# Substitutions in a minibinder against a winged helix-turn-helix regulator

The target is a winged helix-turn-helix transcriptional regulator from Actinomycetes.

Target sequence: MGIATNILKARLDGFAEAGIMRRHRYSQQPELYEYLPTDKGQALAPALVALSEWGDQWATDGEPPILYVHSVCGTGVTQQTVCAHCGRVNDPTEIQATIGPGQSNP

Starting binder sequence: QEEDLLDLLSKGLYVNPETNSFRLDPPPEDSPRFSRLARAIIRKSIKISREISGDDDDGELRETLAILAVVIFLSQIANQ

Predicted complex (target, then binder):
Amino acid sequence: MGIATNILKARLDGFAEAGIMRRHRYSQQPELYEYLPTDKGQALAPALVALSEWGDQWATDGEPPILYVHSVCGTGVTQQTVCAHCGRVNDPTEIQATIGPGQSNP
Amino acid sequence: QEEDLLDLLSKGLYVNPETNSFRLDPPPEDSPRFSRLARAIIRKSIKISREISGDDDDGELRETLAILAVVIFLSQIANQ
């Protein structure tokens, strides 16, 4: 393995340290690892789909190079912001950040 | 630059079809379908990163987004 493997290993080990992936040794001599996304990691899929949809509109030309489908039925998936009171939020400028209960003190 | 990151990631990452786990072992020739999809995911991640941050000093964003997108989405496909 060359320099590419060291960079990839460092990144995958970082994801494992963050709990995004889990690392499993599948060989002792030589010592080799494999990596699998955790539930924490898999929970990022909707966020990545949303970013990919933004990229289709603003960062790529032409037709989408990747399609995301619901594996159960094969139909395309999308991501939407939904207000519990108003329903679907179509204007991104209406999304405002405010202090949440997790922020204790200034 | 773009071709270098594409080549680096698409040649260095292998999905184990039995466990849907990722290995850094060297044989990409076993899964050409995943190699094409991996390249597309990496390319798009680079374009997204460039649109957000420009071309300057965002290698960590490009690497992180590209690797994250590949490992999340390719693990799901290997399960078919």

Nothing here was measured: all structures and effects on binding are computational predictions.

## The second strand and neighbouring helices

Design 1 combines L24K and I72L and is predicted to bind far more weakly than the starting binder, which remains the incumbent. On the binder's second strand, Leu24 lies against target Leu8, Lys9 and Leu12. Lysine loses Leu12 and brings a positive charge near target Lys9, probably a poor match. In the third helix, Leu72 keeps target Pro37 but exchanges Gly41, Ala45 and Leu48 for Leu44. Either substitution could be responsible.

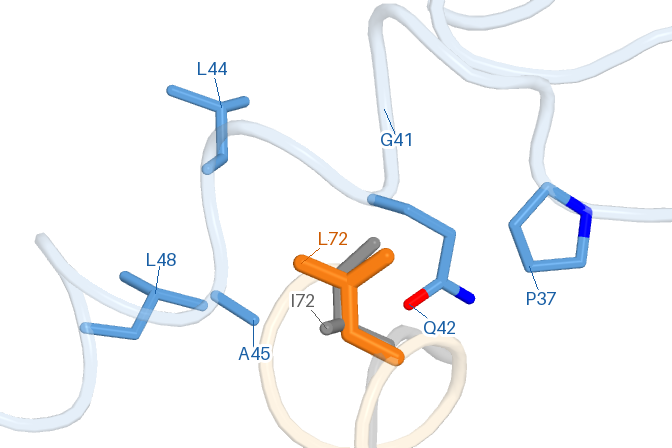
I72L beside target Pro37, Gly41, Leu44, Ala45 and Leu48, with the old side chain gray, the new one orange and target residues blue. These views use one predicted model apiece and draw its polar contacts as dashes; the text follows the consensus of the predictions, so the two can differ.

Design 2, with S21A, D25E and A69G, is predicted to improve binding. Binder Ala21 still touches target Glu34 but lacks the serine's hydrogen bond, and Glu25, in the following loop, gives up a hydrogen bond to target Tyr26. Third-helix position 69 only grazes target Leu48 before and after. These contacts do not explain the gain. All three substitutions pass into the new incumbent.

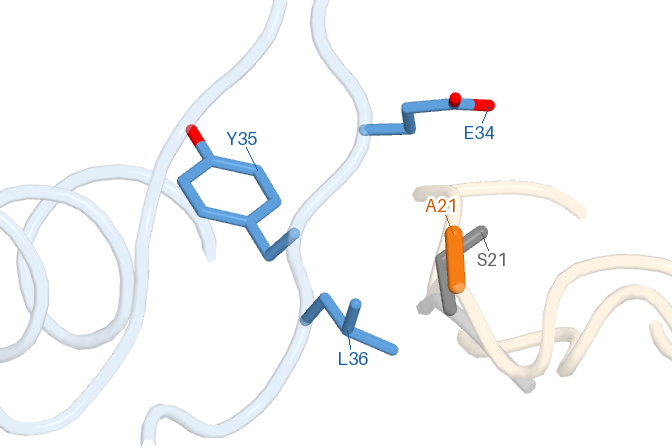
S21A with target Glu34, Tyr35 and Leu36.

## The second helix and the approach to the second strand

Design 3 introduces A40G, K47P and I48L, leaving predicted binding about the same and the incumbent in place. Along the binder's second helix, Gly40 largely withdraws from target Ile66, and Pro47 meets Ala59 instead of Thr60. Binder Leu48 loses target Gly55 but preserves the hydrophobic contacts with Leu51 and Trp54. Glycine and proline usually destabilize helices, so new contacts elsewhere, including binder Arg43 with target Pro65, may compensate.

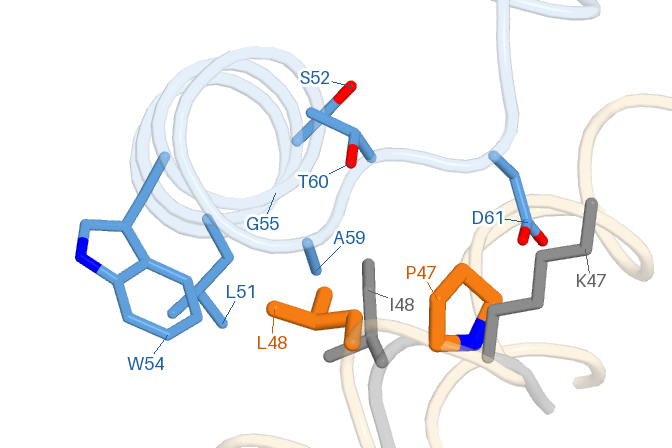
I48L and K47P with target Leu51, Trp54, Gly55, Ala59 and Thr60.

With T19M, N20Y and I41T, design 4 is expected to be a weaker binder and is dropped. Binder positions 19 and 20, at the entry to the second strand, lose their marginal contacts around target Leu36. The smaller, polar Thr41 scarcely reaches target Ile66, which isoleucine covered. The whole binder also shifts on the target, making the loss hard to assign.

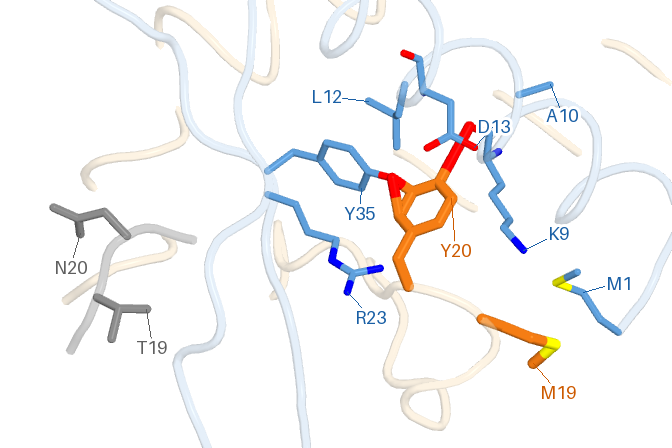
N20Y and T19M, with the old binder laid onto the new pose, shown with target Lys9, Leu12, Asp13 and Tyr35.

## Contacts around target Leu8 and Phe15

The L8W and I67Q pair in design 5 is predicted to impair binding severely and is not kept. Ile67, in the binder's third helix, rests against target Leu8, Arg11 and Phe15, whereas glutamine makes no lasting contact. In the first helix, Trp8 retains target Ala4 but loses target Leu8. Both changes remove contacts with a largely nonpolar surface, a plausible source of the penalty.

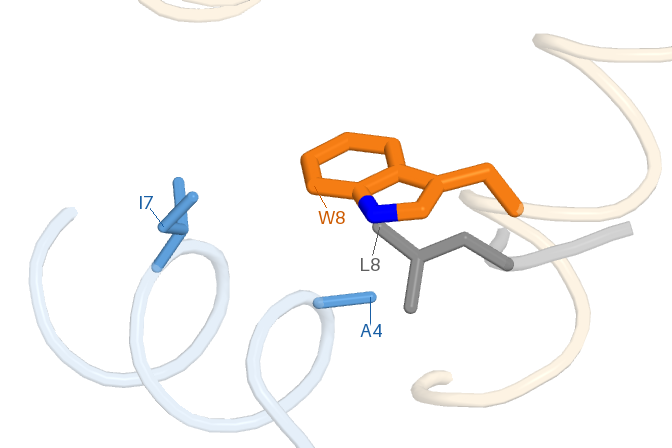
L8W near target Ala4 and Ile7, with the old binder laid onto the new pose.

Design 6 carries L9V, I52G and T64V and is predicted to weaken binding, so the incumbent stands. Binder Val64 adds target Arg11 to the threonine's contact with Phe15. However, the shorter Val9 no longer reaches target Leu8, and Gly52 has no side chain to lay against target Trp54. Trimming these hydrophobic residues in the first and second helices probably costs more than Val64 returns.

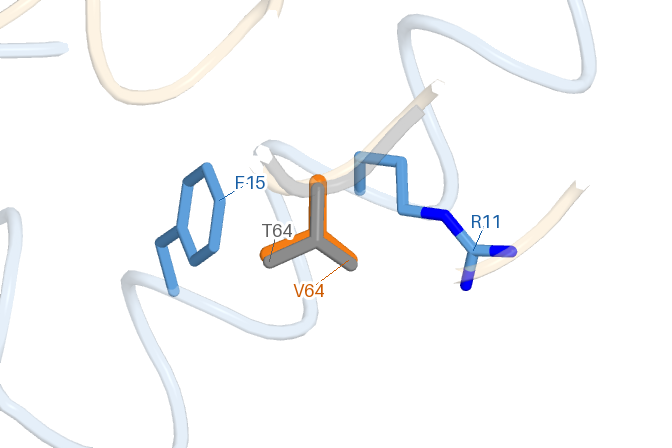
T64V with target Arg11 and Phe15.

## The third helix and the paired strand

Design 7 (L8I, V71M and F73V) is predicted to bind more weakly than the incumbent and is set aside. Binder Ile8 keeps the leucine's partners, while Met71 extends beyond target Met21 to Ile20, Pro37 and Gly41. Binder Phe73 spans target Ala45, Leu48, Val49 and Tyr68, and valine holds none of them. Removing the ring from this hydrophobic patch is a likely cost, although it is not tested alone.

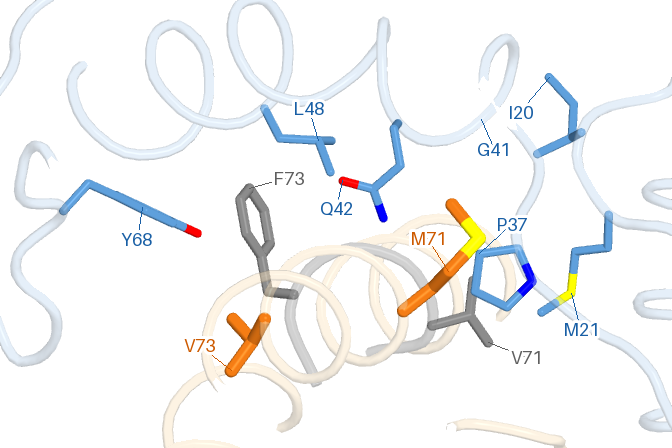
V71M and F73V with target Ile20, Met21, Pro37, Leu48 and Tyr68.

In design 8, R23Y and V71M together are predicted to diminish binding, and neither is retained. On the binder's second strand, Tyr23 still lies against target Tyr26 and Glu34, but a neutral hydrogen bond replaces the arginine's salt bridge to Glu34. Binder Met71 now touches target Met21 and Tyr35. The lost charge pair may matter, but so may the methionine, which is shared with design 7.

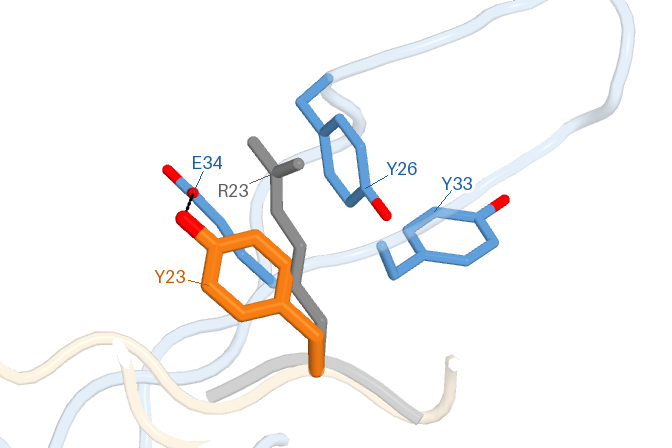
R23Y with target Tyr26, Tyr33 and Glu34.

Design 9 makes the substitutions F22V, K47Q and I72V and is expected to be a weaker binder, leaving the incumbent unchanged. Binder Val22 preserves the main-chain hydrogen bond to target Tyr35 and adds packing there and at Met21, while Gln47 still meets target Thr60. The shorter Val72 keeps target Ala45 and Leu48 but loses Pro37 and Gly41. That reduced coverage may contribute, as may the separation of binder Lys44 from target Ser52.

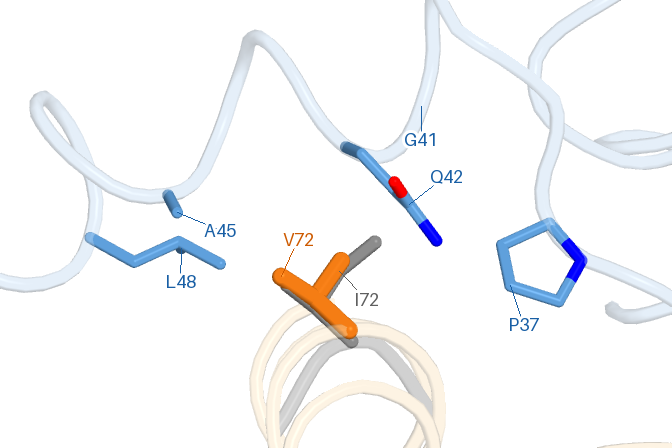
I72V with target Pro37, Gly41, Ala45 and Leu48.

## The hydrophobic helical faces

Design 10 installs I48Y and I67Y, a pair that is predicted to weaken binding greatly and is discarded. Binder Tyr48 forms hydrogen bonds to target Asp56 and the Ser52 backbone but leaves Trp54. Binder Tyr67 has the same partners as isoleucine. The contacts hardly account for so large a loss; bulky rings with polar tips may fit poorly where compact aliphatic side chains sat between helices.

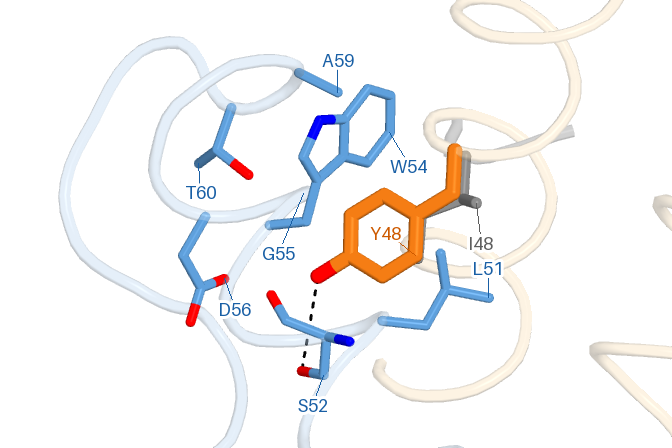
I48Y with target Leu51, Ser52, Trp54, Gly55 and Asp56.

G12M, F73N and S75Y make up design 11, which is predicted to bind much more weakly and is not adopted. The small, polar Asn73 only skims target Leu48 and Tyr68, vacating the patch that valine also failed to fill. Binder Tyr75 touches target Leu36, Pro37 and Gln42 but loses the serine's hydrogen bond to Gln42. A new contact between first-helix Met12 and target Thr5 apparently cannot offset these losses.

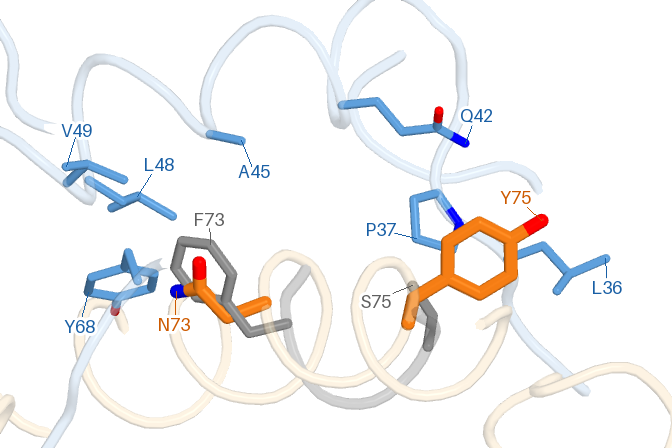
F73N and S75Y with target Pro37, Gln42, Leu48, Val49 and Tyr68.

## Strand position 24 and the second helix

Design 12, with L24M and A40K, is predicted to bind about as well as the incumbent, which stays. Binder Met24 keeps target Leu8, Lys9 and Leu12 and adds Thr5, suggesting that another nonpolar side chain can serve here. Binder Lys40 maintains the alanine's contact with target Ile66.

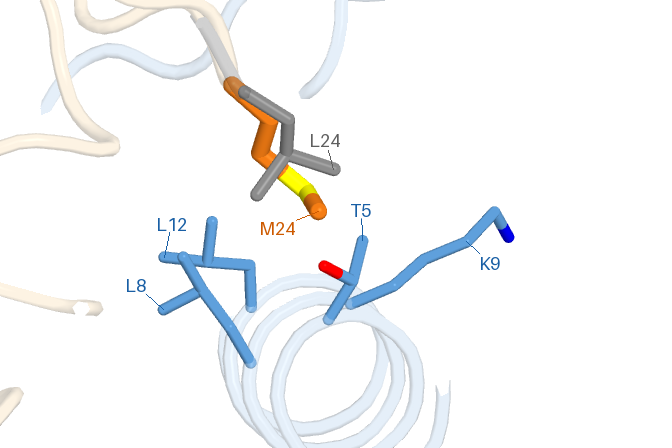
L24M with target Thr5, Leu8, Lys9 and Leu12.

Design 13 pairs S35I with K47R and is predicted to strengthen binding. Both lie in the binder's second helix, where position 35 has no persistent target contact in either form. Whereas Lys47 touched target Thr60, Arg47 lies along target Asp61 and Pro65 and donates a hydrogen bond to the Glu63 backbone. Binder Arg50 also gains a salt bridge to target Asp61. Arginine's broad, positively charged tip plausibly suits this acidic loop, though an indirect contribution from Ile35 cannot be excluded. Both substitutions enter the incumbent.

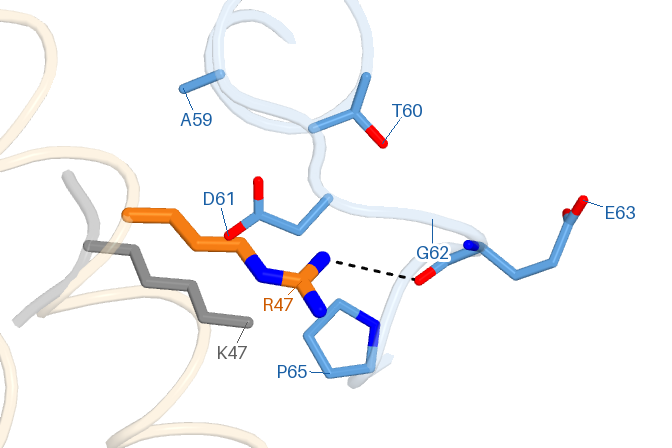
K47R with target Thr60, Asp61, Glu63 and Pro65.

Adding L8M, L24M and I48Y in design 14 is predicted to impair binding, and the set is rejected. Each binder residue keeps its partners and extends its reach: Met8 to target Ile7, Met24 to Thr5 and Tyr48 to Ser52. Elsewhere, binder Arg50 loses its salt bridge and Leu65 parts from target Leu51. Since Met24 was tolerated in design 12 and Tyr48 also appears in design 10, crowding by the tyrosine is a reasonable but unproven explanation.

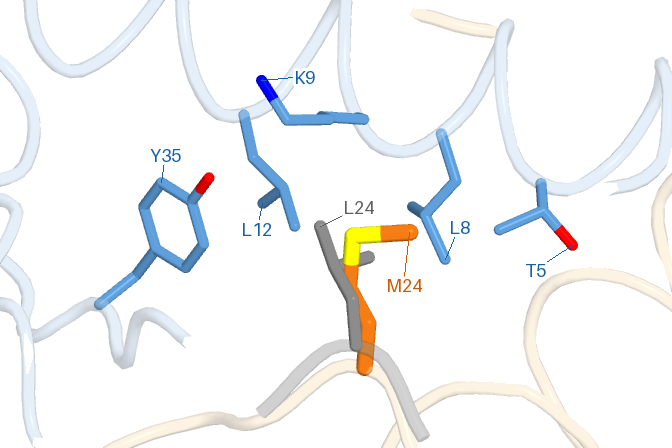
L24M with target Thr5, Leu8, Lys9, Leu12 and Tyr35.

## The rim near target Trp54

Design 15 brings F34Y, E51A and G59V, with no appreciable change in predicted binding, and is not carried forward. Binder positions 34 and 59 make no sustained contact with the target before or after. In the second helix, Ala51 touches target Trp54 and Ala59 as glutamate did, suggesting that the carboxylate contributes little.

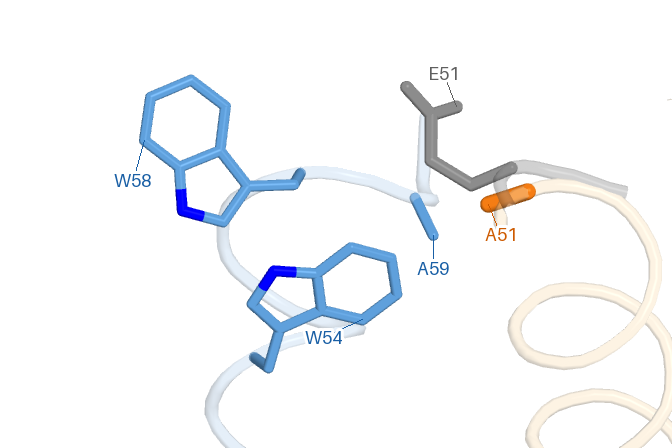
E51A with target Trp54, Trp58 and Ala59.

For design 16, V15P, R33K and E51A are predicted to leave binding essentially unchanged, so the incumbent is retained. Binder positions 15 and 33 remain outside the interface, and Ala51 keeps target Trp54 while losing Ala59. Binder Arg47 loses its contact with target Asp61 and its hydrogen bond to target Glu63, which cautions against crediting design 13 to those interactions alone.

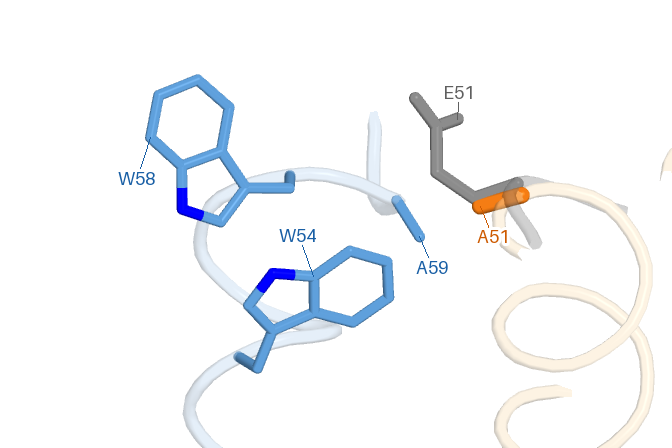
E51A beside target Trp54, Trp58 and Ala59.

## The interface as a whole

The best design overall is design 13, which carries S21A, D25E, S35I, K47R and A69G. It is predicted to bind more tightly than the starting binder, and its interface is modelled with confidence.

Final binder sequence: QEEDLLDLLSKGLYVNPETNAFRLEPPPEDSPRFIRLARAIIRKSIRISREISGDDDDGELRETLAILGVVIFLSQIANQ

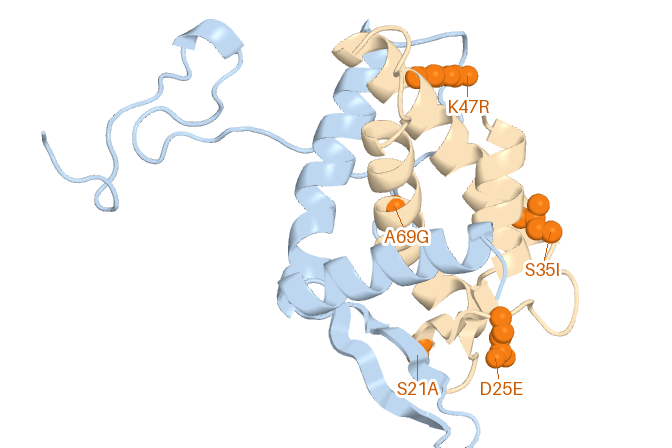
The final complex, with the target pale blue, the binder pale orange and side chains that differ from the start as orange spheres.

Because substitutions always come in groups, preferences at single positions are inferences. The predictions favor a hydrophobic third helix, with binder Ile67 against target Leu8 and Phe15, Val71 against Met21, Ile72 near Gly41 and Ala45, and an aromatic Phe73 across Leu48, Val49 and Tyr68. On the second strand, they favor main-chain pairing of position 22 with target Tyr35, a positive Arg23 opposite target Glu34, and leucine or methionine at 24. On the second helix, they favor aliphatic residues at 41, 48 and 52, facing target Ile66, Leu51 and Trp54, and basic residues at 44, 47 and 50, near target Asp56 and Asp61. Binder position 51 tolerates alanine.

The predictions disfavor polar or charged replacements at binder positions 24, 67 and 73, shorter side chains at 9, 41, 52, 72 and 73, tyrosine at 48 or 67, and possibly methionine at 71. Extra contacts alone do not reliably improve predicted binding; the favored pattern preserves the hydrophobic fit and presents positive charge to the target's acidic loop.